Nanobody binding to a Mammaliicoccus glyoxalase

The target is a glyoxalase from Mammaliicoccus: MYQLKNWDHVQLSAPKGSEDKARYFYCNQLGFKEVEKPESLRGNGGVWFNINQIDLHIGIEEEFEPLKKAHPAINVENLDDLKEHLTNEKIEFKADNRFPDANRIHLLDPFGNRLEFIEKQ

The starting nanobody, numbered sequentially like the target: EVQLVESGGGLVQPGGSLRLSCAASGGFFSIPRLGWFRQAPGKEREFVAAIYINSGGTAYADSVKGRFTISADNSKNTAYLQMNSLKPEDTAVYYCAKRFLDDWTDWGQGTLVTVSS

Here is the predicted structure of the unmutated complex.
């Protein structure tokens, strides 16, 4: 009997040559740490990140165009502090208060990938 | 808070060329996509062209395909609209805007292009 458990990682895409922009946004601005890719995958480009239980892969995609709706959502504690940090980093976001039991924001990474940060009440 | 400022408009004869510029302030990494729109007197604002700043992917309105070219210079936080083979129908105020999530936002004040004999 198989069992589905939890997400292992989420992969988003970026144009060729985007690794340093991804490092700046995800590491310097959001506080992720870069993790080493397996040797067998190093030739494919891209960069892998981790923060806490979140593993995020930025993969290189030829002729990349971001999707408009599809996105990951990350649980966050203290969303107001995240908003203040994003403002200090000059990262634009939009609040969405339509959920009665959660506060959330949406934003874009440098490649146009939509990201959501959500704090349940 | 991105501010967009258009420039390069003017009076030009039919068949002529102009290059519009859209200079952005407030950080280049915060603008994944820029677009150009135009509004002729008495008409609604219409889409002209857009570019994904990092990938270079472009889109054009059918009425300008083959005549207009959008580009970006990341080092100058500036997008350009090269307009060739201009027609009287291209007369309008041209605006730039950035794409943020589901909306075009941070509209500039516009630059007037007049194509007339």
């Amino acid at each position: 009997m198989y069992q589905l458990k939890n997400w292992d990682h989420v992969q988003l895409s970026a144009p060729k040559g985007s690794e340093d922009k991804a490092r700046y946004f995800y590491c310097n601005q959001l506080g992720f740490k870069e993790v080493e890719k397996p040797e067998s995958l190093r030739g494919n480009g891209g960069v892998w990140f981790n923060i806490n239980q979140i593993d995020l892969h930025i993969g290189i995609e030829e002729e990349f165009e971001p999707l408009k709706k599809a996105h990951p959502a990350i649980n966050v504690e203290n969303l107001d502090d995240l908003k203040e940090h994003l403002t200090n980093e000059k990262i634009e976001f939009k609040a969405d208060n339509r959920f009665p039991d959660a506060n959330r924001i949406h934003l874009l990474d440098p490649f146009g990938n939509r990201l959501e940060f959500i704090e349940k009440q | 808070e991105v501010q967009l400022v258009e420039s390069g408009g003017g009076l030009v004869q039919p068949g002529g060329s102009l290059r519009l510029s859209c200079a952005a302030s407030g950080g280049f990494f915060s603008i994944p996509r820029l677009g150009w729109f135009r509004q002729a007197p008495g008409k609604e604002r219409e889409f002209v062209a857009a570019i994904y700043i990092n990938s270079g992917g472009t889109a054009y309105a059918d009425s300008v395909k083959g005549r207009f070219t959008i580009s970006a210079d990341n080092s100058k936080n500036t997008a350009y609209l090269q307009m060739n083979s201009l027609k009287p129908e291209d007369t309008a105020v041209y605006y730039c805007a950035k794409r943020f999530l589901d909306d075009w936002t941070d509209w500039g004040q516009g630059t007037l292009v007049t194509v007339s004999s």

All structures and binding effects described here are computed predictions, not measurements.

1. The Ser30Trp variant's affinity for the target is estimated to be higher than that of the starting nanobody. Ser30, in the binder's CDR1, has no lasting contact with the target. Tryptophan reaches the target's Lys21, Phe25 and Pro110 and hydrogen-bonds to Gln29. Its indole probably suits this patch by combining a broad nonpolar face with a hydrogen-bond donor. This design becomes the baseline.

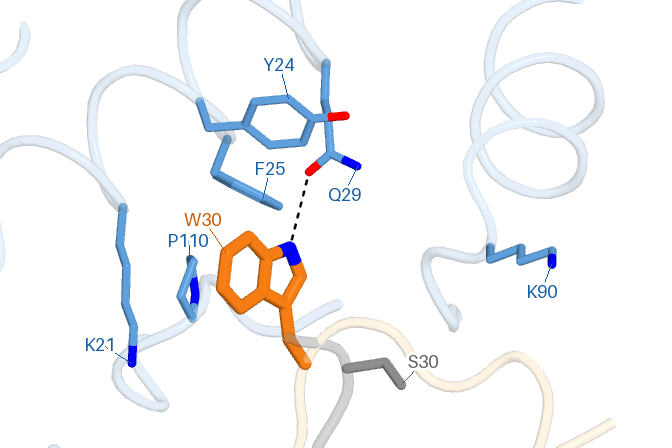
Ser30Trp beside the target's Lys21, Phe25, Gln29 and Pro110, with the old side chain gray, the new one orange and target residues blue. Each close-up shows one of several predicted models, with close polar atoms joined by dashes; the text goes by what most predictions agree on, which may be fewer bonds.

2. With Asp102Glu introduced, the predicted affinity rises. This CDR3 position forms a salt bridge with the target's Arg114 both before and after the change, while the binder's Leu101 loses contact with the target's Leu107. The extra methylene may let the carboxylate meet the arginine with less strain. The change is kept.

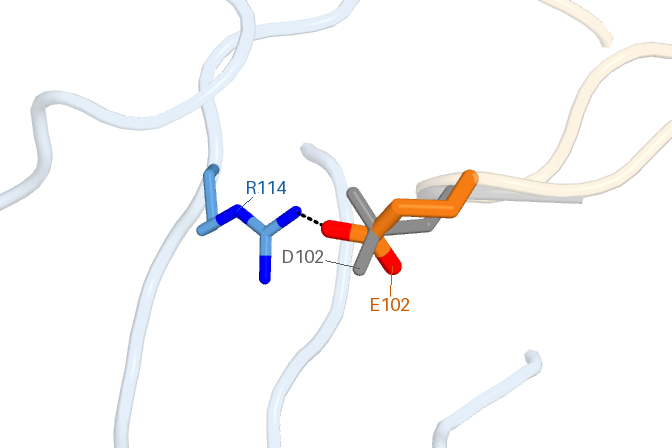
Asp102Glu and the target's Arg114.

3. When Gly26Leu is introduced into the baseline, modelled binding is greatly weakened. Neither residue at this CDR1 position holds a contact with the target, but the loop's other contacts shift: Phe29 moves against the target's Lys21 and Pro110, and Trp30 loses Lys21 and its hydrogen bond to Gln29. Glycine may permit a loop shape that leucine disfavors. Gly26 stays.

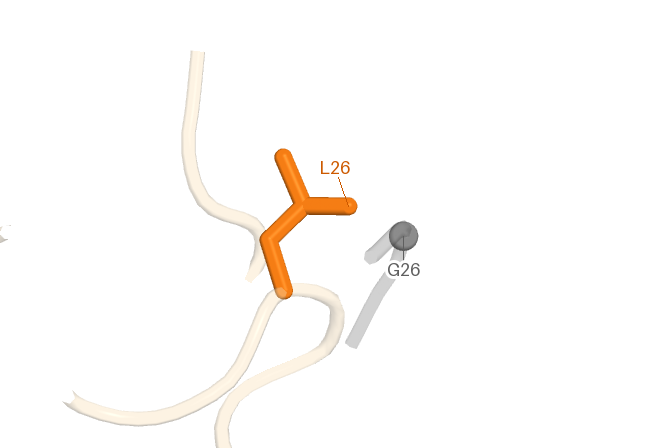
Gly26Leu, with the old binder overlaid on the new pose and no target residue near enough to draw.

4. The binder with Gly26Ala/Tyr52Ile/Leu101Phe is predicted to underperform the baseline by a wide margin. It cannot be placed reliably on the target, so its contacts are unknown. In the baseline, Tyr52 of CDR2 rests on the target's Glu65 and Pro66, and Leu101 of CDR3 sits among Lys94, His106, Leu108 and Arg114. A phenyl ring might crowd the latter site, but any of the changes could be responsible, and none is kept.

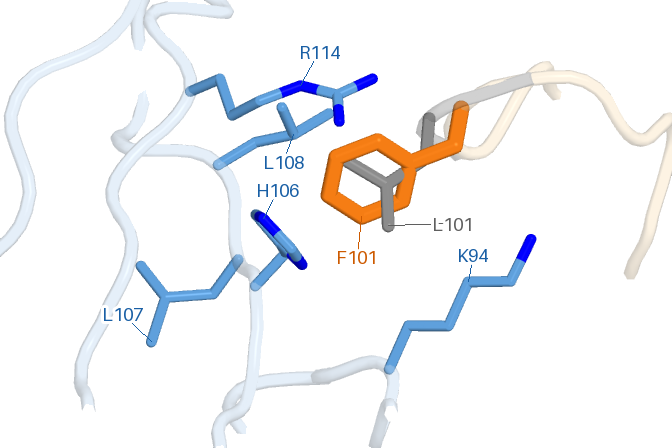
Leu101Phe among the target's Lys94, His106, Leu107, Leu108 and Arg114.

5. The Trp30Val variant's affinity is estimated to be far below the baseline's. Valine retains only the target's Pro110, giving up Lys21, Tyr24, Phe25 and the hydrogen bond to Gln29. Nonpolar character alone seems insufficient here, and the reach and polar NH of the indole probably matter too. Trp30 stays.

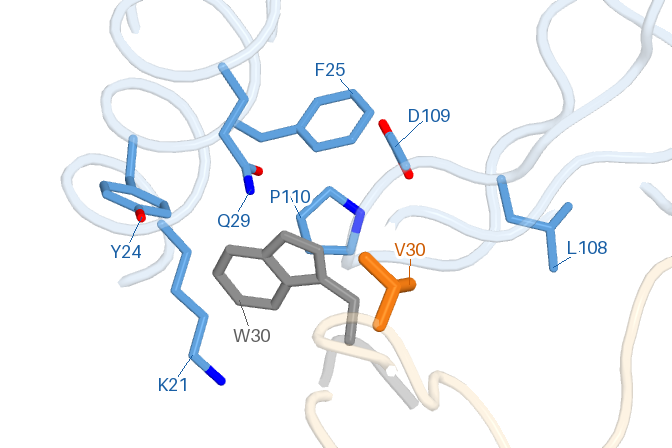
Trp30Val near the target's Lys21, Tyr24, Phe25, Gln29 and Pro110.

6. With Tyr52Ile introduced, the computed affinity falls steeply. Isoleucine touches the target's Glu65 and Pro66 just as tyrosine does, so the local partners do not explain the loss. The differences lie in the binder's CDR1, where Trp30 parts from the target's Lys21 and Gln29, and Pro32 from Pro110. A β-branched side chain may seat the binder differently. The change is dropped.

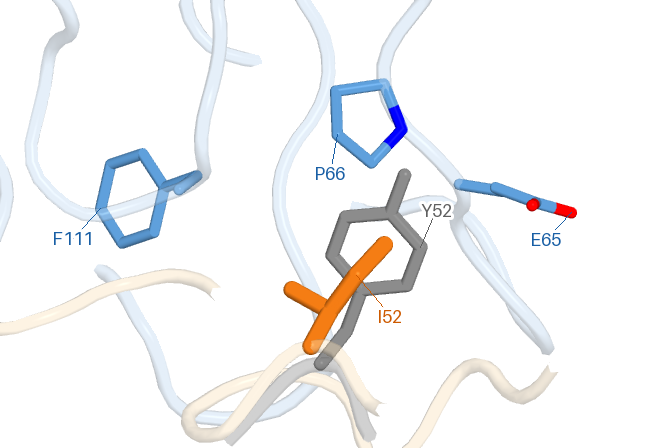
Tyr52Ile with the target's Glu65, Pro66 and Phe111.

7. When Tyr52Leu/Asn54Ala/Arg99Glu is introduced, predicted binding improves. In CDR2, Leu52 keeps the target's Pro66 and exchanges Glu65 for Phe64. Ala54 lies against the target's Phe111, giving up the asparagine's hydrogen bonds to Lys21 and the Pro110 backbone. Position 99 in CDR3 only grazes the target's Leu108 with either charge.

Elsewhere, the binder's Arg33 gains a salt bridge to the target's Glu65, Glu102 reaches Lys68 and Lys69, and Ser55 loses a hydrogen bond to the Phe64 backbone. A more acidic CDR3 may suit those lysines, though no single change can be credited. All three enter the baseline.

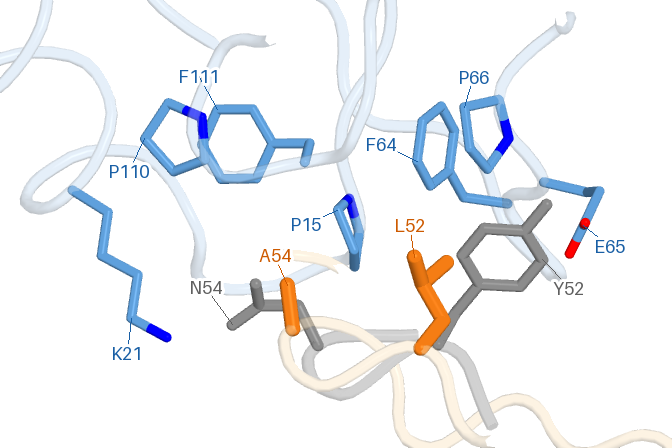
Tyr52Leu and Asn54Ala near the target's Lys21, Phe64, Glu65, Pro66, Pro110 and Phe111.

8. The binder with Gly57Lys is expected to bind far more weakly than the baseline. The lysine gives this previously unengaged CDR2 position a salt bridge to the target's Glu65. However, the binder's Phe28 and Phe29 leave the target's Lys90, and Trp30 leaves Phe25. An exposed ion pair probably cannot repay that lost packing, so Gly57 remains.

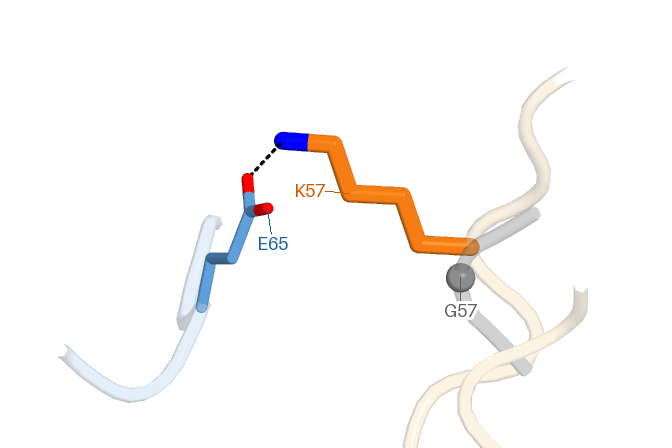
Gly57Lys and the target's Glu65.

9. The Trp30Leu/Leu101Tyr/Glu102Gln variant's affinity is estimated to be much lower than the baseline's. No dependable binding arrangement emerges. The changes remove the binder's indole, enlarge the residue beside the target's His106 and Leu108, and neutralize the carboxylate that pairs with Lys69 and Arg114. Each is a plausible cost, but their shares are unknown. The baseline stands.

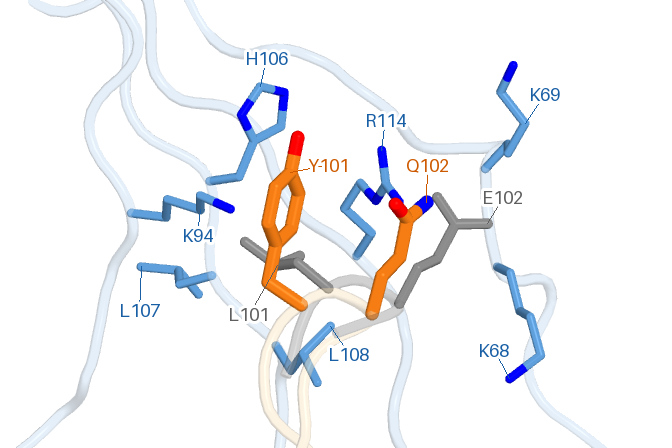
Leu101Tyr and Glu102Gln near the target's Lys68, Lys69, Lys94, His106, Leu108 and Arg114.

10. With Trp30Val/Ser55Tyr/Asp106Tyr introduced, the predicted affinity drops sharply, and the binder's placement is uncertain. In the baseline, Ser55 of CDR2 touches the target's Pro15, and Asp106 of CDR3 lies near the like-charged Glu92. Any relief of that repulsion fails to rescue the design. Trp30Val is costly by itself in design 5, so little can be concluded about either tyrosine. None is adopted.

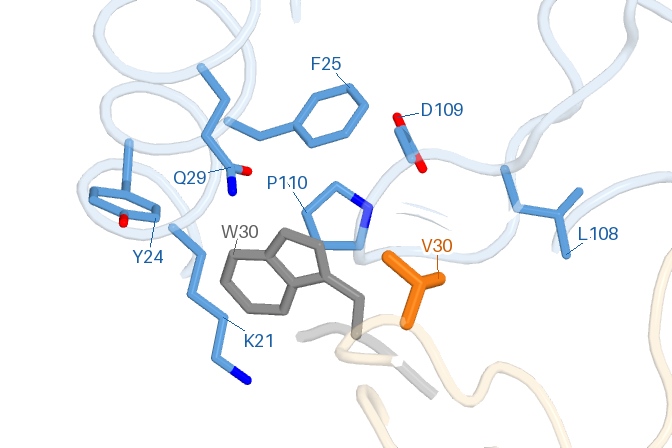
Trp30Val beside the target's Lys21, Tyr24, Phe25, Gln29 and Pro110.

11. When Trp30Val/Pro32Met/Phe100Ala is introduced, computed binding is much weaker, with no trustworthy model of the complex. Besides the tryptophan, this design gives up CDR1's Pro32, which meets the target's Leu108 and Gly112, and CDR3's Phe100, which covers Glu92, Phe93, Leu107 and Leu108. Both loops probably lose nonpolar contact at once. The set is discarded.

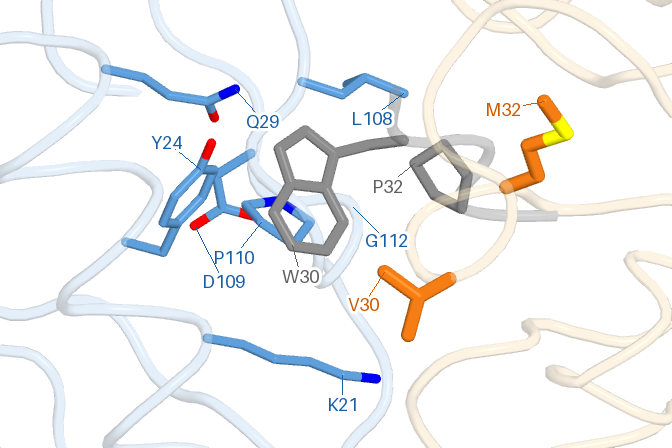
Trp30Val and Pro32Met near the target's Tyr24, Leu108, Pro110 and Gly112, with the variant overlaid on the earlier design's pose.

12. The binder with Pro32Lys is predicted to fall far short of the baseline, and its position on the target is unresolved. Proline offers a compact, rigid ring to the target's Leu108 and Gly112. Lysine would loosen the loop and bring a long, charged chain to a largely nonpolar spot, either of which could account for the loss. Pro32 is retained.

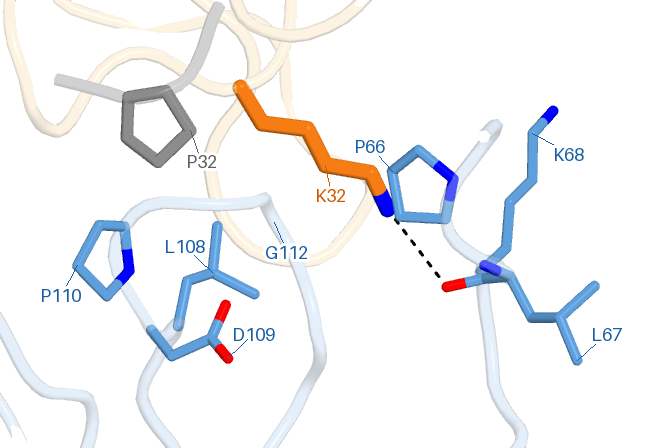
Pro32Lys near the target's Pro66, Lys68, Leu108, Pro110 and Gly112.

13. The Phe100Leu variant's affinity is estimated to be far lower than the baseline's. Leucine keeps the target's Glu92 and gains packing and a backbone hydrogen bond with Lys94, but loses Phe93, Leu107 and Leu108. The binder's Phe29 and Trp30 also lose their hydrogen bonds to the target's Lys90 and Gln29, respectively. The site appears to need the breadth of an aromatic ring, and Phe100 stays.

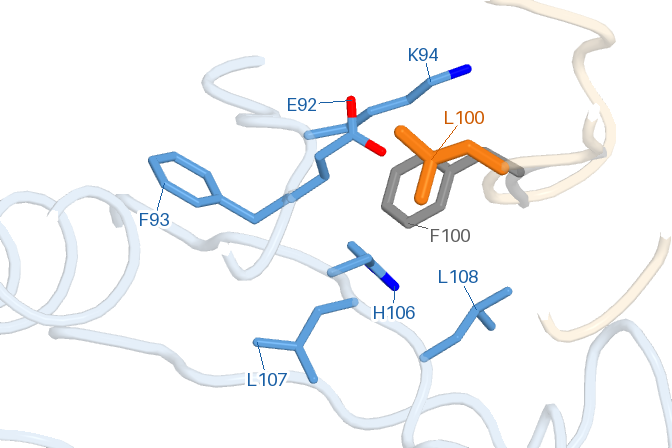
Phe100Leu with the target's Glu92, Phe93, Lys94, Leu107 and Leu108.

14. With Pro32Phe/Arg33Met/Ser55Ile introduced, the modelled affinity falls heavily. Phe32 adds the target's Pro66 and Phe111 to its partners, and Ile55 adds Phe64, while Met33 cannot keep the salt bridge to Glu65. The binder's Trp30 shifts away from the target's Lys21, Phe25 and Gln29 toward Leu108 and Asp109. The added bulk may displace the tryptophan, although the changes cannot be judged separately. The baseline is unchanged.

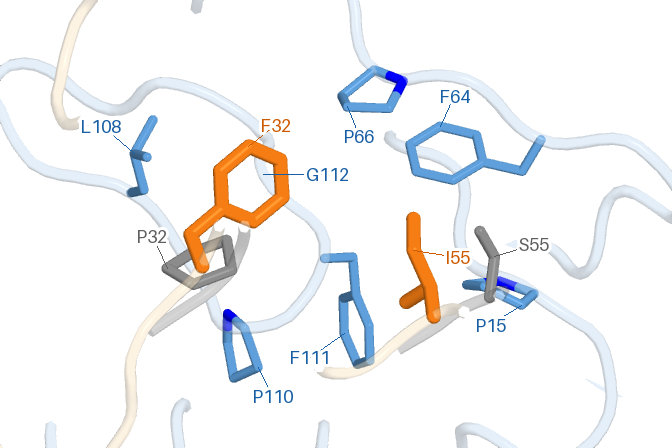
Pro32Phe and Ser55Ile near the target's Pro15, Phe64, Pro66, Leu108, Phe111 and Gly112.

15. When Arg33Lys is introduced, predicted binding is greatly weakened. The charge at this CDR1 position is preserved, yet lysine makes no lasting target contact, and the salt bridge to Glu65 disappears. The binder's Trp30 again loses the target's Lys21 and Gln29, and Phe28 slips from Lys90 to Ile91. Arginine may help position the loop, beyond any ion pair it forms. It is kept.

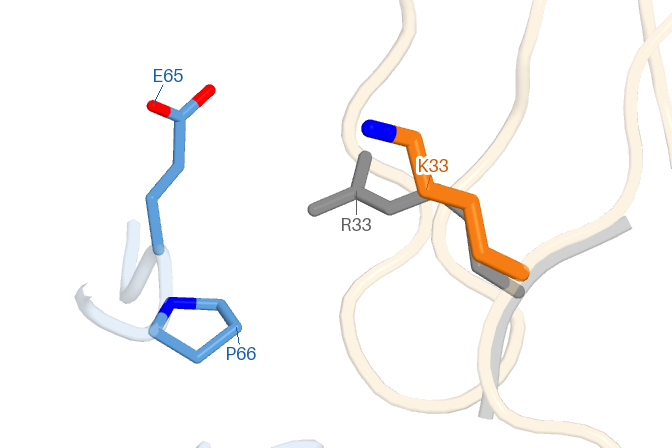
Arg33Lys with the target's Glu65 and Pro66.

16. The binder with Phe100Lys is predicted to underperform the baseline severely, and it has no reliable placement on the target. Lysine could in principle pair with the target's Glu92, but its narrow, charged chain is probably a poor substitute for a ring against Phe93, Leu107 and Leu108. The change is dropped.

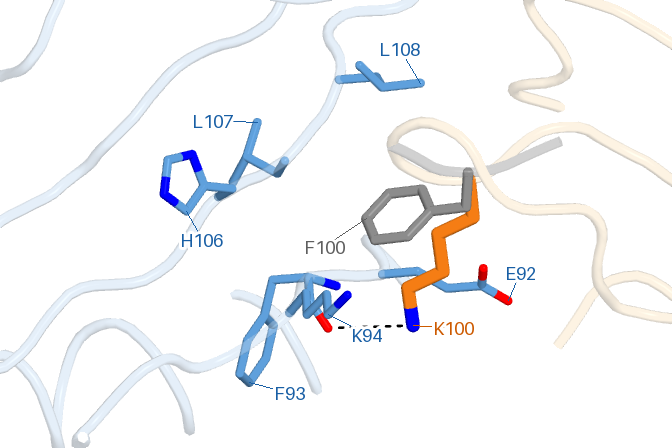
Phe100Lys near the target's Glu92, Phe93, Leu107 and Leu108.

17. The Phe100Val variant's affinity is estimated to be much lower than the baseline's, again without a credible bound arrangement. Valine is nonpolar but probably too short to span the target surface from Glu92 to Leu108. Together with leucine and lysine, it suggests that size and flat shape matter as well as hydrophobicity. Phe100 remains.

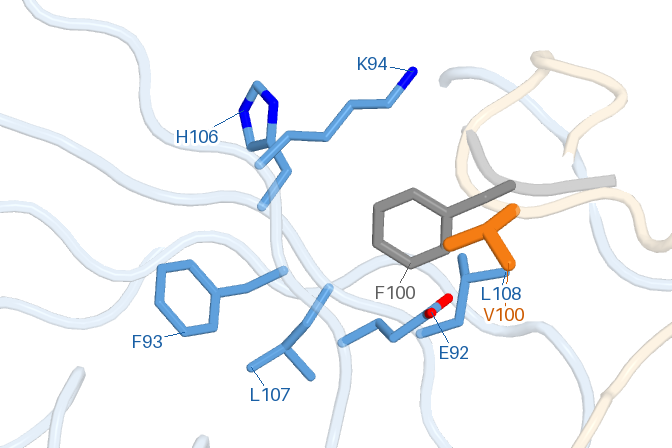
Phe100Val near the target's Glu92, Phe93, Leu107 and Leu108.

18. With Leu52Tyr/Ser55Gly/Thr58Ala introduced into CDR2, the predicted affinity rises. The restored Tyr52 keeps the target's Pro66, gives up Phe64 and hydrogen-bonds to Lys68. Gly55 only brushes the target's Pro15, and position 58 stays clear of the target. The binder's Pro32 loses the target's Gly112, and Arg33 loses its salt bridge to Glu65, so that ion pair is evidently dispensable here. The tyrosine's hydrogen bond or a more pliable loop may help, but neither is tested alone. This becomes the baseline.

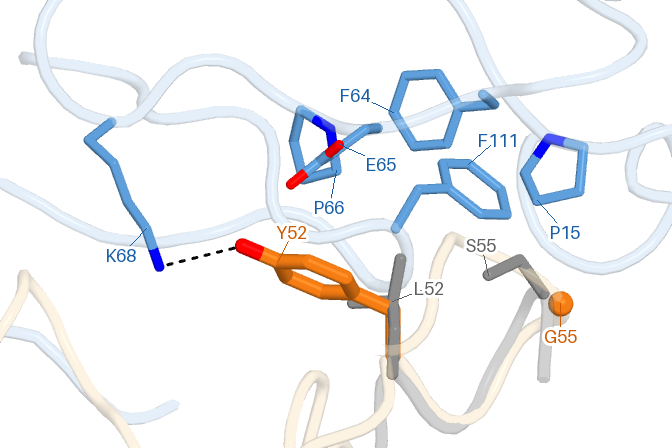
Leu52Tyr and Ser55Gly near the target's Pro15, Phe64, Pro66 and Lys68.

19. When Gly27Ser/Tyr52Phe/Gly55Ser is introduced, modelled binding is much weaker. Phe52 rests on the target's Glu65 and Pro66 but lacks the hydroxyl that bonds to Lys68, and Ser55 regains fuller contact with Pro15. In CDR1, Ser27 loses the glycine's light touch on the target's Lys90, Phe28 leaves Glu92, and Phe29 abandons its packing and backbone hydrogen bond with Lys90 for Lys21 and Pro110. The missing hydroxyl and the rearranged loop are both plausible causes. The changes are not kept.

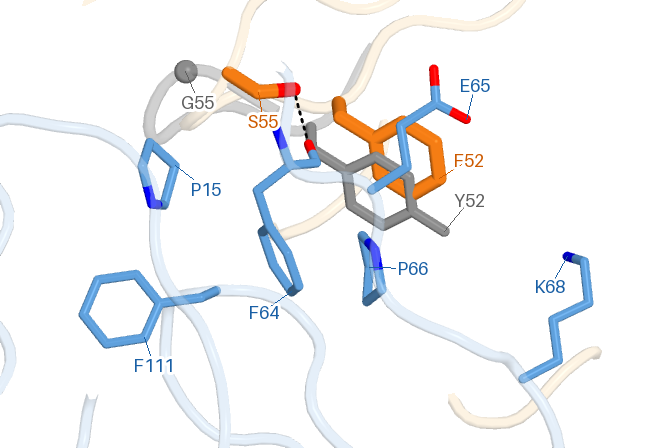
Tyr52Phe and Gly55Ser near the target's Pro15, Glu65, Pro66 and Lys68.

Design 18 is the best overall, with a confidently modelled interface and predicted binding far stronger than the starting nanobody's. It carries Ser30Trp/Asn54Ala/Ser55Gly/Thr58Ala/Arg99Glu/Asp102Glu, with Tyr52 as at the start.

Its sequence is: EVQLVESGGGLVQPGGSLRLSCAASGGFFWIPRLGWFRQAPGKEREFVAAIYIAGGGAAYADSVKGRFTISADNSKNTAYLQMNSLKPEDTAVYYCAKEFLEDWTDWGQGTLVTVSS

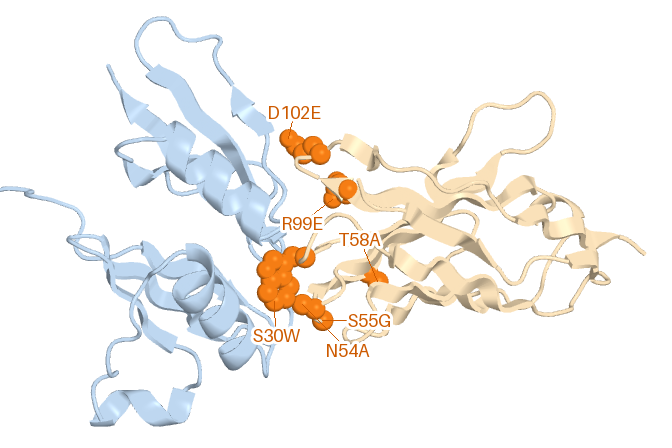
The final complex, with the target pale blue, the binder pale orange and side chains that differ from the start as orange spheres.

The predictions favor a binder with aromatic anchors in both CDR1 and CDR3. Position 30 wants tryptophan, lying on the target's Lys21, Tyr24, Phe25 and Pro110 and bonding to Gln29. Position 100 wants phenylalanine, across Glu92, Phe93, Leu107 and Leu108. The binder's Pro32 and Leu101 add nonpolar contact around the target's Leu108, while Phe28 and Phe29 hold Lys90.

Around these anchors, the models favor complementary charges: the binder's Glu99 with the target's Lys68, Glu102 with Lys69 and Arg114, Asp103 with Lys94, and Lys98 with Glu92. In CDR2 they favor tyrosine at 52, against the target's Pro66 and Lys68, and small residues at 54, 55 and 57, though much of that evidence comes from combined changes.

The predictions argue against shrinking either anchor, placing lysine at binder position 32, 33, 57 or 100, putting isoleucine at 52, or adding bulk at Gly26. A new contact seems to be worth little when it comes with CDR1 slipping from its place on the target.